# Side-chain swaps in a minibinder against a Lutimonas ABC transporter ATPase

The target is an ABC transporter ATPase from Lutimonas.

Target sequence: MMVSLQDMGPESKVYIFPSSRKFYTDELPVLEKKALKFCKEFKGVKTFFELRYGRFLVFIVSELTVLDLDQHNQLITFIQDLEKEFQLVLLDKVNVSFKQGEYVQMKEIPDFKKLIKNKGVSVKTVVFDHMINTKYEYENAWEMPAGQSWLAHFFN

Starting binder sequence: MTPAERYELKKRLAQFLFSEPPERPPFDEEVAKAEAAGFVLTPAAREVLLEVREFMRLVEGDD

All structures and effects described here are computed predictions, not measurements.

## The surface around target Trp150

Trial 1 tests F18L+E60Y, and the predicted strength of binding grows. In the binder's helix 1, Phe18 lies against target Ile109, Trp150 and Phe154; the smaller Leu keeps the last two and trades Ile109 for His153. In helix 3, Glu60 has no lasting partner, whereas Tyr grazes target Phe154. An aromatic ring may suit this nonpolar surface better than a carboxylate, but the pairing hides each swap's share. Both are carried into the working design.

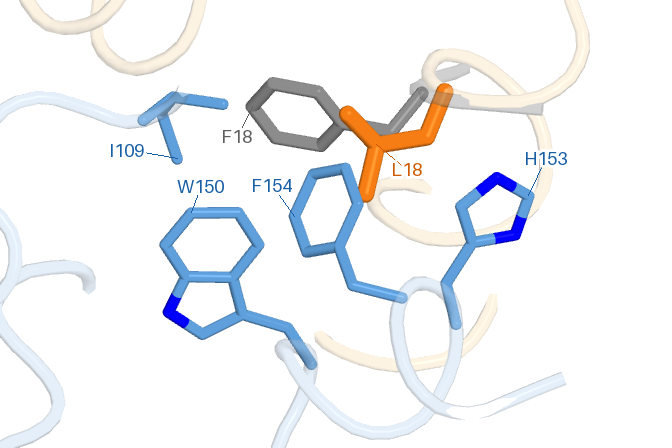
F18L beside target Ile109, Trp150, His153 and Phe154, with the old side chain in gray, the new one in orange and target residues in blue. Dashes in these pictures mark polar contacts in a single prediction; the text counts only contacts that most of the models share.

If A14G+V59I is made (trial 2), binding is likely to be better. Binder Val59 in helix 3 touches target Val94 and Ile109, and Ile, one carbon larger, also reaches Asn95 and Trp150. In helix 1, Ala14 rests on target Met131, while Gly only brushes Met131 and Trp150. Binder Gln15 regains its hydrogen bond to the target Ser149 backbone, lost in trial 1. Fuller packing at 59 and more room at 14 are both plausible causes, and the working design takes both swaps.

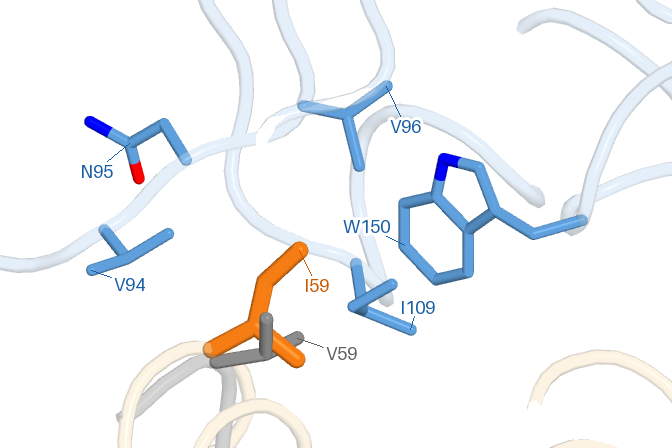
V59I with target Val94, Asn95, Val96, Ile109 and Trp150.

## Helix 3 opposite target Met131 and Asn133

Trial 3, V52I+D63V, probably brings a large loss in affinity. Binder residue 52 contacts target Met131 as either Val or Ile, and the C-terminal Asp63 gives up only a glancing contact with target Lys93. Farther away, binder Tyr7 loses its hydrogen bond to target Asp129 and its contact with Ile132. Extra bulk at 52 could be displacing helix 1, although neither swap is isolated. The pair is set aside.

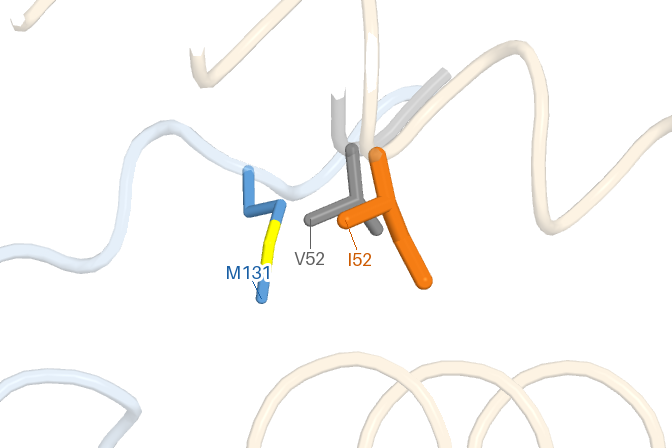
V52I next to target Met131.

For the E51R variant (trial 4), predicted binding strength shrinks sharply. Binder Glu51 hydrogen-bonds to target Asn133, and with Arg the complex cannot be modelled reliably, so there are no new contacts to interpret. Replacing a hydrogen-bond acceptor with a longer, positively charged donor may be incompatible with this site. Glu51 stays.

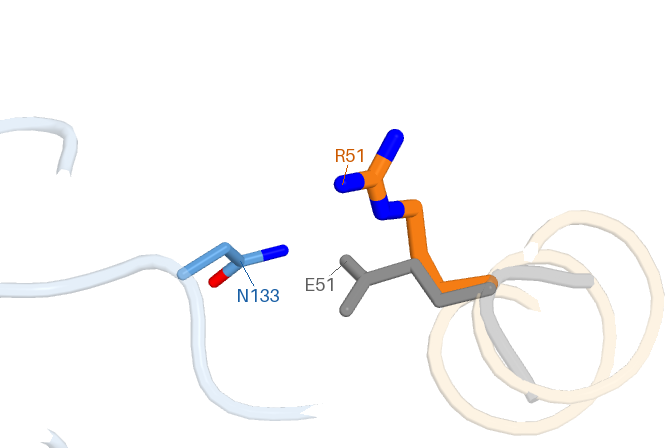
E51R near target Asn133, with the variant overlaid on the earlier design's pose.

With V52T (trial 5), binding is likely to be much poorer. Thr has nearly the shape of Val but replaces a methyl with a hydroxyl, and it scarcely meets target Met131. Binder Leu18 and Ser19 also lose contact with target Leu151 and His153, respectively. Together with trial 3, this suggests that the site needs a nonpolar side chain and may be particular about its size. Val52 is retained.

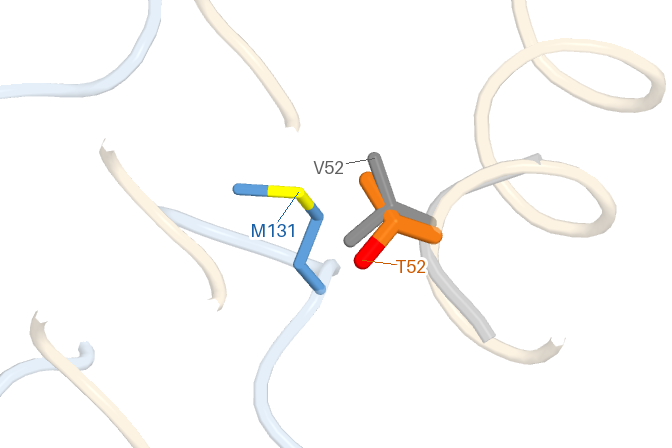
V52T next to target Met131.

## The flanks of target Trp150

Trial 6, Q15V, is expected to lower affinity. Binder Gln15 in helix 1 both lies against target Trp150 and hydrogen-bonds to the Ser149 backbone. Val keeps the ring contact but has no polar group to make the bond, and binder Leu18 slips away from target Leu151. Nonpolar contact alone appears insufficient here, and the working design keeps Gln.

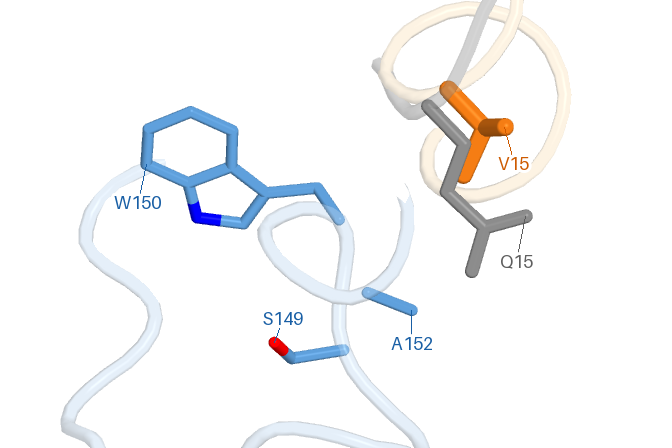
Q15V with target Ser149, Trp150 and Ala152.

In trial 7, M56N, the modelled strength of binding persists. Binder Met56 in helix 3 touches target Trp150, which the shorter, polar Asn no longer does. Binder Leu18 exchanges its contacts with target Leu151 and Phe154 for a backbone hydrogen bond to His153, and binder Glu20 meets target Ile109 and Pro110. Either the Met contact matters little or this rearrangement compensates for it. The swap is not adopted.

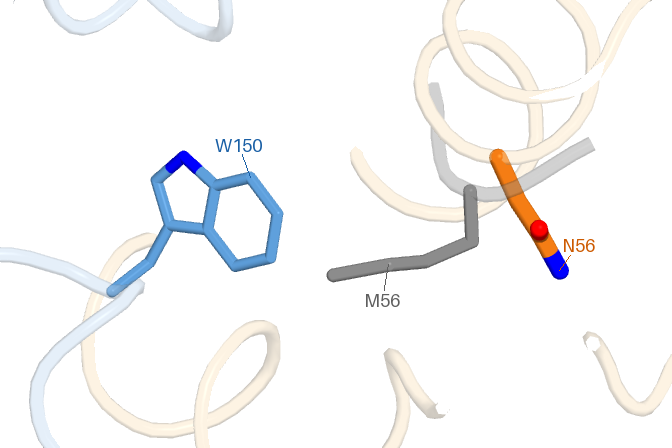
M56N beside target Trp150.

## The binder's termini and helix 1

If P3L is made (trial 8), binding is likely to be better. At the start of helix 1, binder Pro3 touches only target Tyr136. Leu keeps that contact and extends to a loop bearing target Pro10 and Glu11. No other contacts change, so the benefit probably comes from a longer nonpolar side chain covering more of the interface edge. Leu3 joins the working design.

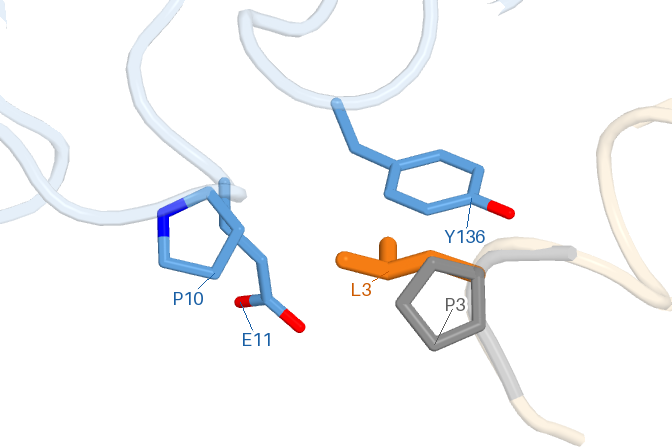
P3L with target Pro10, Glu11 and Tyr136.

Trial 9, L18F+D63N, probably makes no real difference to affinity. The restored binder Phe18 contacts target Trp150 and Phe154 but lacks the contact Leu makes with Leu151. Binder Asp63, which in the working design now forms a salt bridge with target Lys93, gives way to an Asn with no lasting partner. Binder Tyr7 packs less extensively and Lys11 loses its hydrogen bond to the target Gln148 backbone, while Gln15 gains target Ala152. These shifts have little net effect, and neither swap is kept.

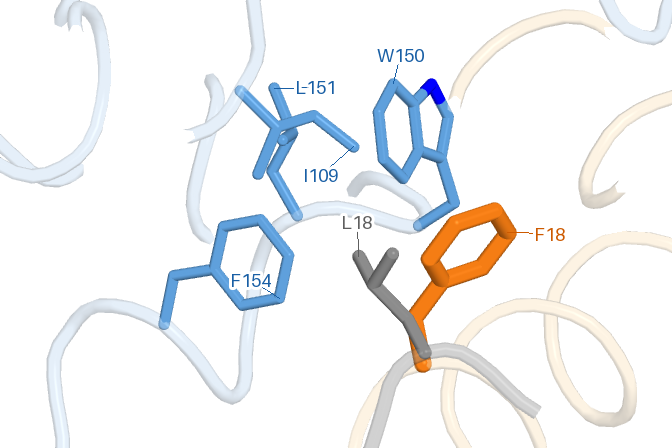
L18F with target Ile109, Trp150, Leu151 and Phe154.

For D63N alone (trial 10), predicted binding strength holds steady. The neutral amide forfeits the salt bridge to target Lys93 but also removes a negative charge from the vicinity of target Glu108. The two effects may cancel, or both may be weak at an exposed chain end. Asp63 remains.

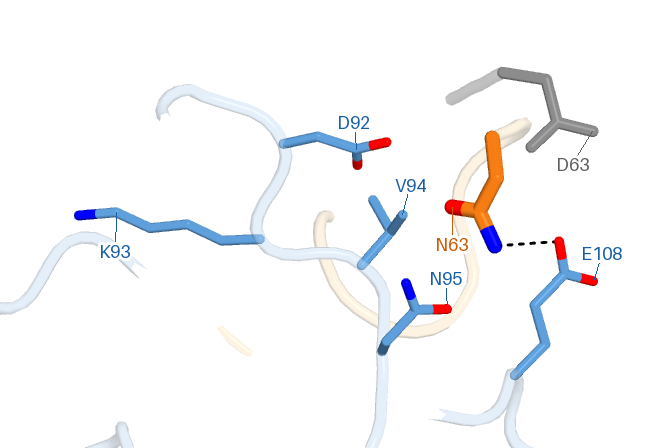
D63N near target Asp92, Lys93, Val94, Asn95 and Glu108.

With Y7V (trial 11), binding is likely to be far poorer. Binder Tyr7 in helix 1 hydrogen-bonds to target Asp129 and lies against Asp129, Ile132, Glu137, Ala141 and Met144. Val loses all of these and touches only target Tyr136, from which binder Ala4 withdraws. This pocket appears to need a large side chain, perhaps with a polar tip as well, though the swap removes ring and hydroxyl together. Tyr7 stays.

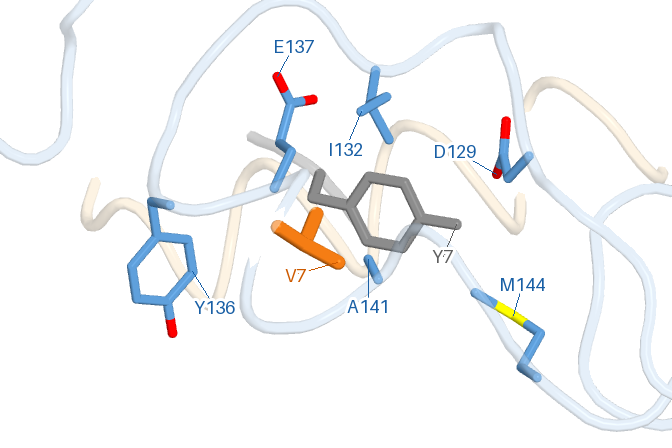
Y7V among target Asp129, Ile132, Tyr136, Glu137, Ala141 and Met144.

Trial 12, T2S+K33R, is expected to leave affinity about the same. Binder residue 2, in the N-terminal loop, and residue 33, in helix 2, make no sustained contact with the target before or after these conservative swaps. Binder Met56 loses touch with target Trp150, again suggesting that this contact is dispensable. The working design is unchanged.

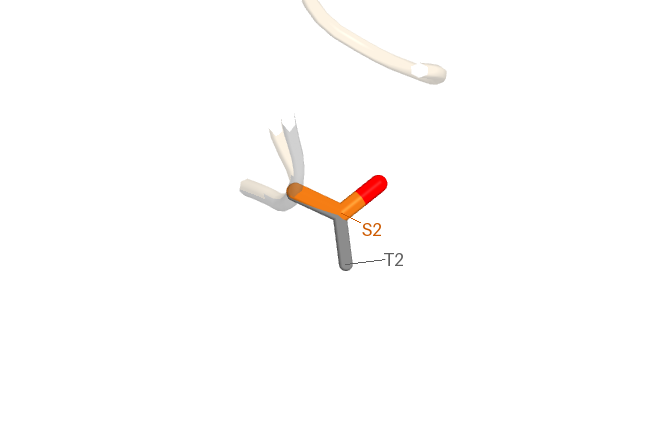
T2S, with no target residue close enough to be drawn.

## Along the face of helix 1

For the L18F+K33R variant (trial 13), the computed strength of binding persists. Binder Arg33 remains out of contact, and Phe18 again meets target Trp150 and Phe154 without Leu151. Binder Tyr7 and Lys11 lose the same contacts as in trial 9, while Gln15 adds packing against target Ser149 and Ala152. The recurrence suggests that the larger ring slightly reseats helix 1 at little cost. Neither swap is carried forward.

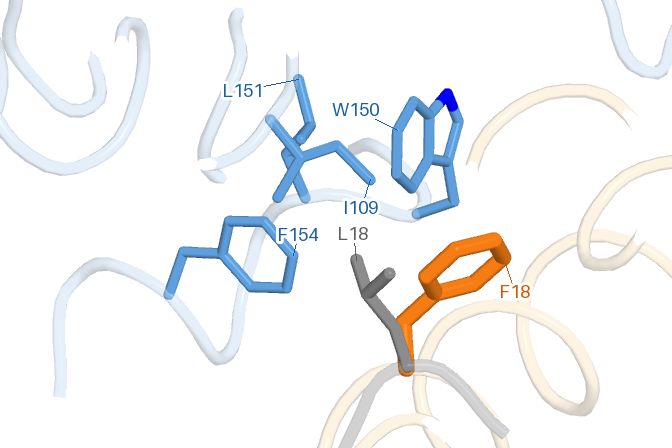
L18F beside target Ile109, Trp150, Leu151 and Phe154.

If L3E+Y7F is made (trial 14), binding is likely to be much poorer. The variant has no dependable modelled placement, so any explanation rests on the previous contacts. Phe lacks the hydroxyl with which binder Tyr7 bonds to target Asp129, and Glu puts a negative charge where binder Leu3 touches target Pro10, Tyr136 and the acidic Glu11. Either change could be responsible, and both are discarded.

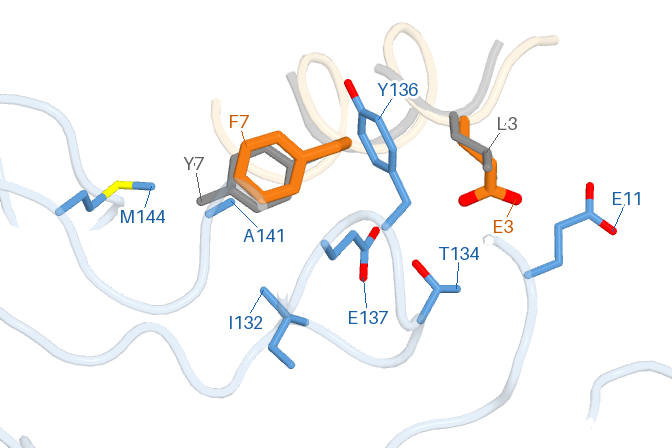
L3E+Y7F with target Glu11, Ile132, Thr134, Tyr136, Glu137, Ala141 and Met144.

Trial 15, G14M, probably costs affinity. Binder Met14 makes fuller contact with target Met131 and Trp150 than Gly does, but at the expense of its neighbours. Binder Val52 loses target Met131, Gln15 loses Trp150, and Leu18 moves from Leu151 to His153. A long side chain seems to crowd a space that the surrounding residues already cover well, so Gly14 is retained.

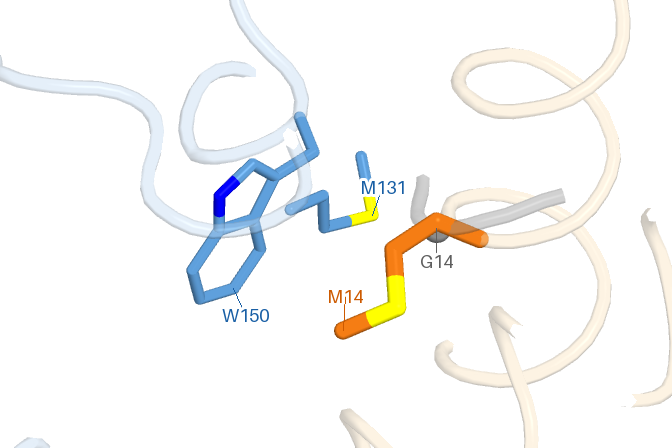
G14M beside target Met131 and Trp150.

For A4V+Q15A (trial 16), predicted binding strength drops steeply. Binder residue 4 contacts target Tyr136 as either Ala or Val. Ala15 cannot make the hydrogen bond from Gln to the target Ser149 backbone, and it only skims Trp150 and His153. A new bond between the backbones of binder Leu58 and target Val94 does not make up the difference. Trial 6 points to the loss of Gln15, but Val4 may contribute too, and neither swap is adopted.

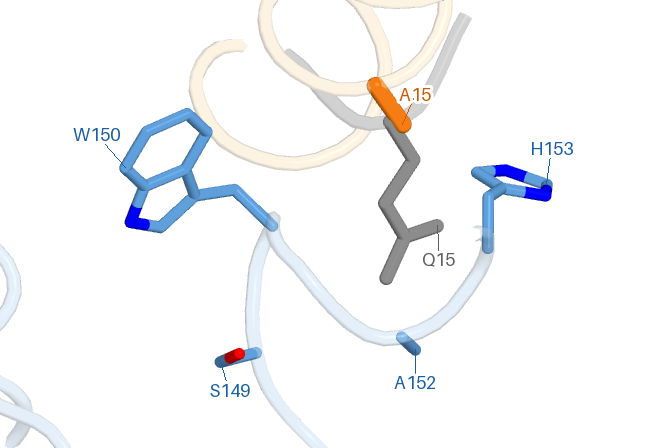
Q15A with target Ser149, Trp150, Ala152 and His153.

With L18F+E20Y (trial 17), binding is likely to be comparable. Binder residue 20, in the loop after helix 1, has no stable target contact as Glu or Tyr. Phe18 keeps target Trp150 and Phe154, loses Leu151, and is accompanied by the same changes at binder Tyr7, Lys11 and Gln15 as in trial 9. The repeated tolerance of Phe hints that the gain in trial 1 owes more to Tyr60, although E60Y is never tested alone. The working design stands.

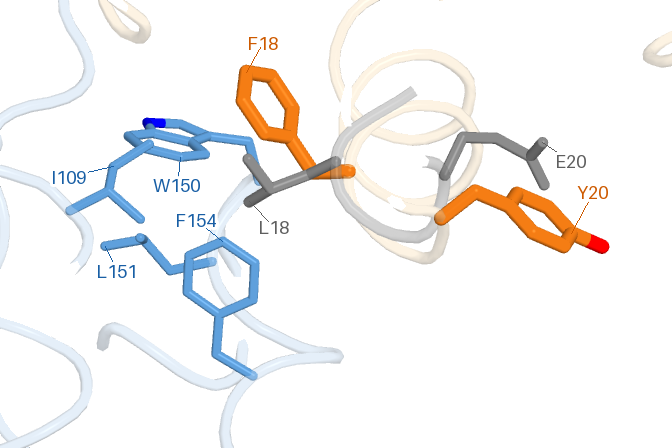
L18F+E20Y, shown with target Ile109, Trp150, Leu151 and Phe154.

## The interface as a whole

The best design is that of trial 8, which carries P3L+A14G+F18L+V59I+E60Y. Its interface is modelled with confidence, and it is predicted to bind far better than the starting design.

Final binder sequence: MTLAERYELKKRLGQFLLSEPPERPPFDEEVAKAEAAGFVLTPAAREVLLEVREFMRLIYGDD

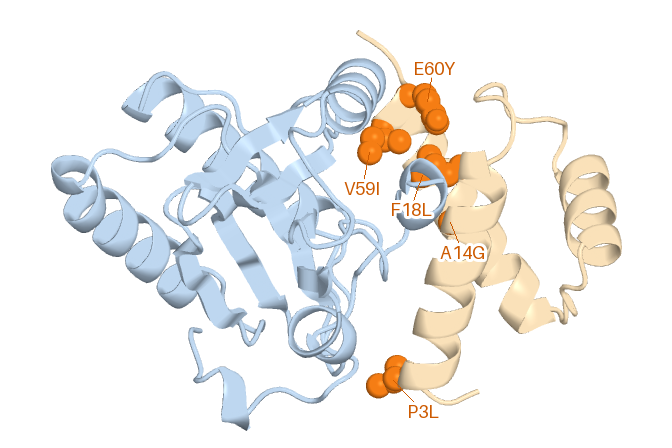
The whole final complex, with the target in pale blue, the binder in pale orange and side chains that differ from the start as orange spheres.

The predictions favor a binder whose helices 1 and 3 cover target Met131 and Trp150 with nonpolar side chains. Binder Val52 and Phe55 meet Met131, Leu or Phe at 18 lies against Trp150 and Phe154, and Ile59 spans Val94, Ile109 and Trp150. Tyr60 adjoins target Ile109, while Leu3 extends the other end of the interface over target Pro10, Glu11 and Tyr136. Position 14 is best kept small.

They also favor specific polar partners: binder Tyr7 filling the pocket at target Asp129, Gln15 reaching the target Ser149 backbone, and Glu51 facing target Asn133. Binder Lys10 bonds to target Glu137 and the Met131 backbone, and Lys11 to the Gln148 backbone, though neither lysine is varied. Binder positions 2, 20, 33, 56 and 63 appear more forgiving.

The changes to avoid are a small side chain at binder position 7, a short nonpolar one at 15, a long one at 14, Arg at 51 and a polar group at 52. Extra bulk at 52, an acid at 3 and removal of the Tyr7 hydroxyl are also suspect, although each is seen only alongside another swap.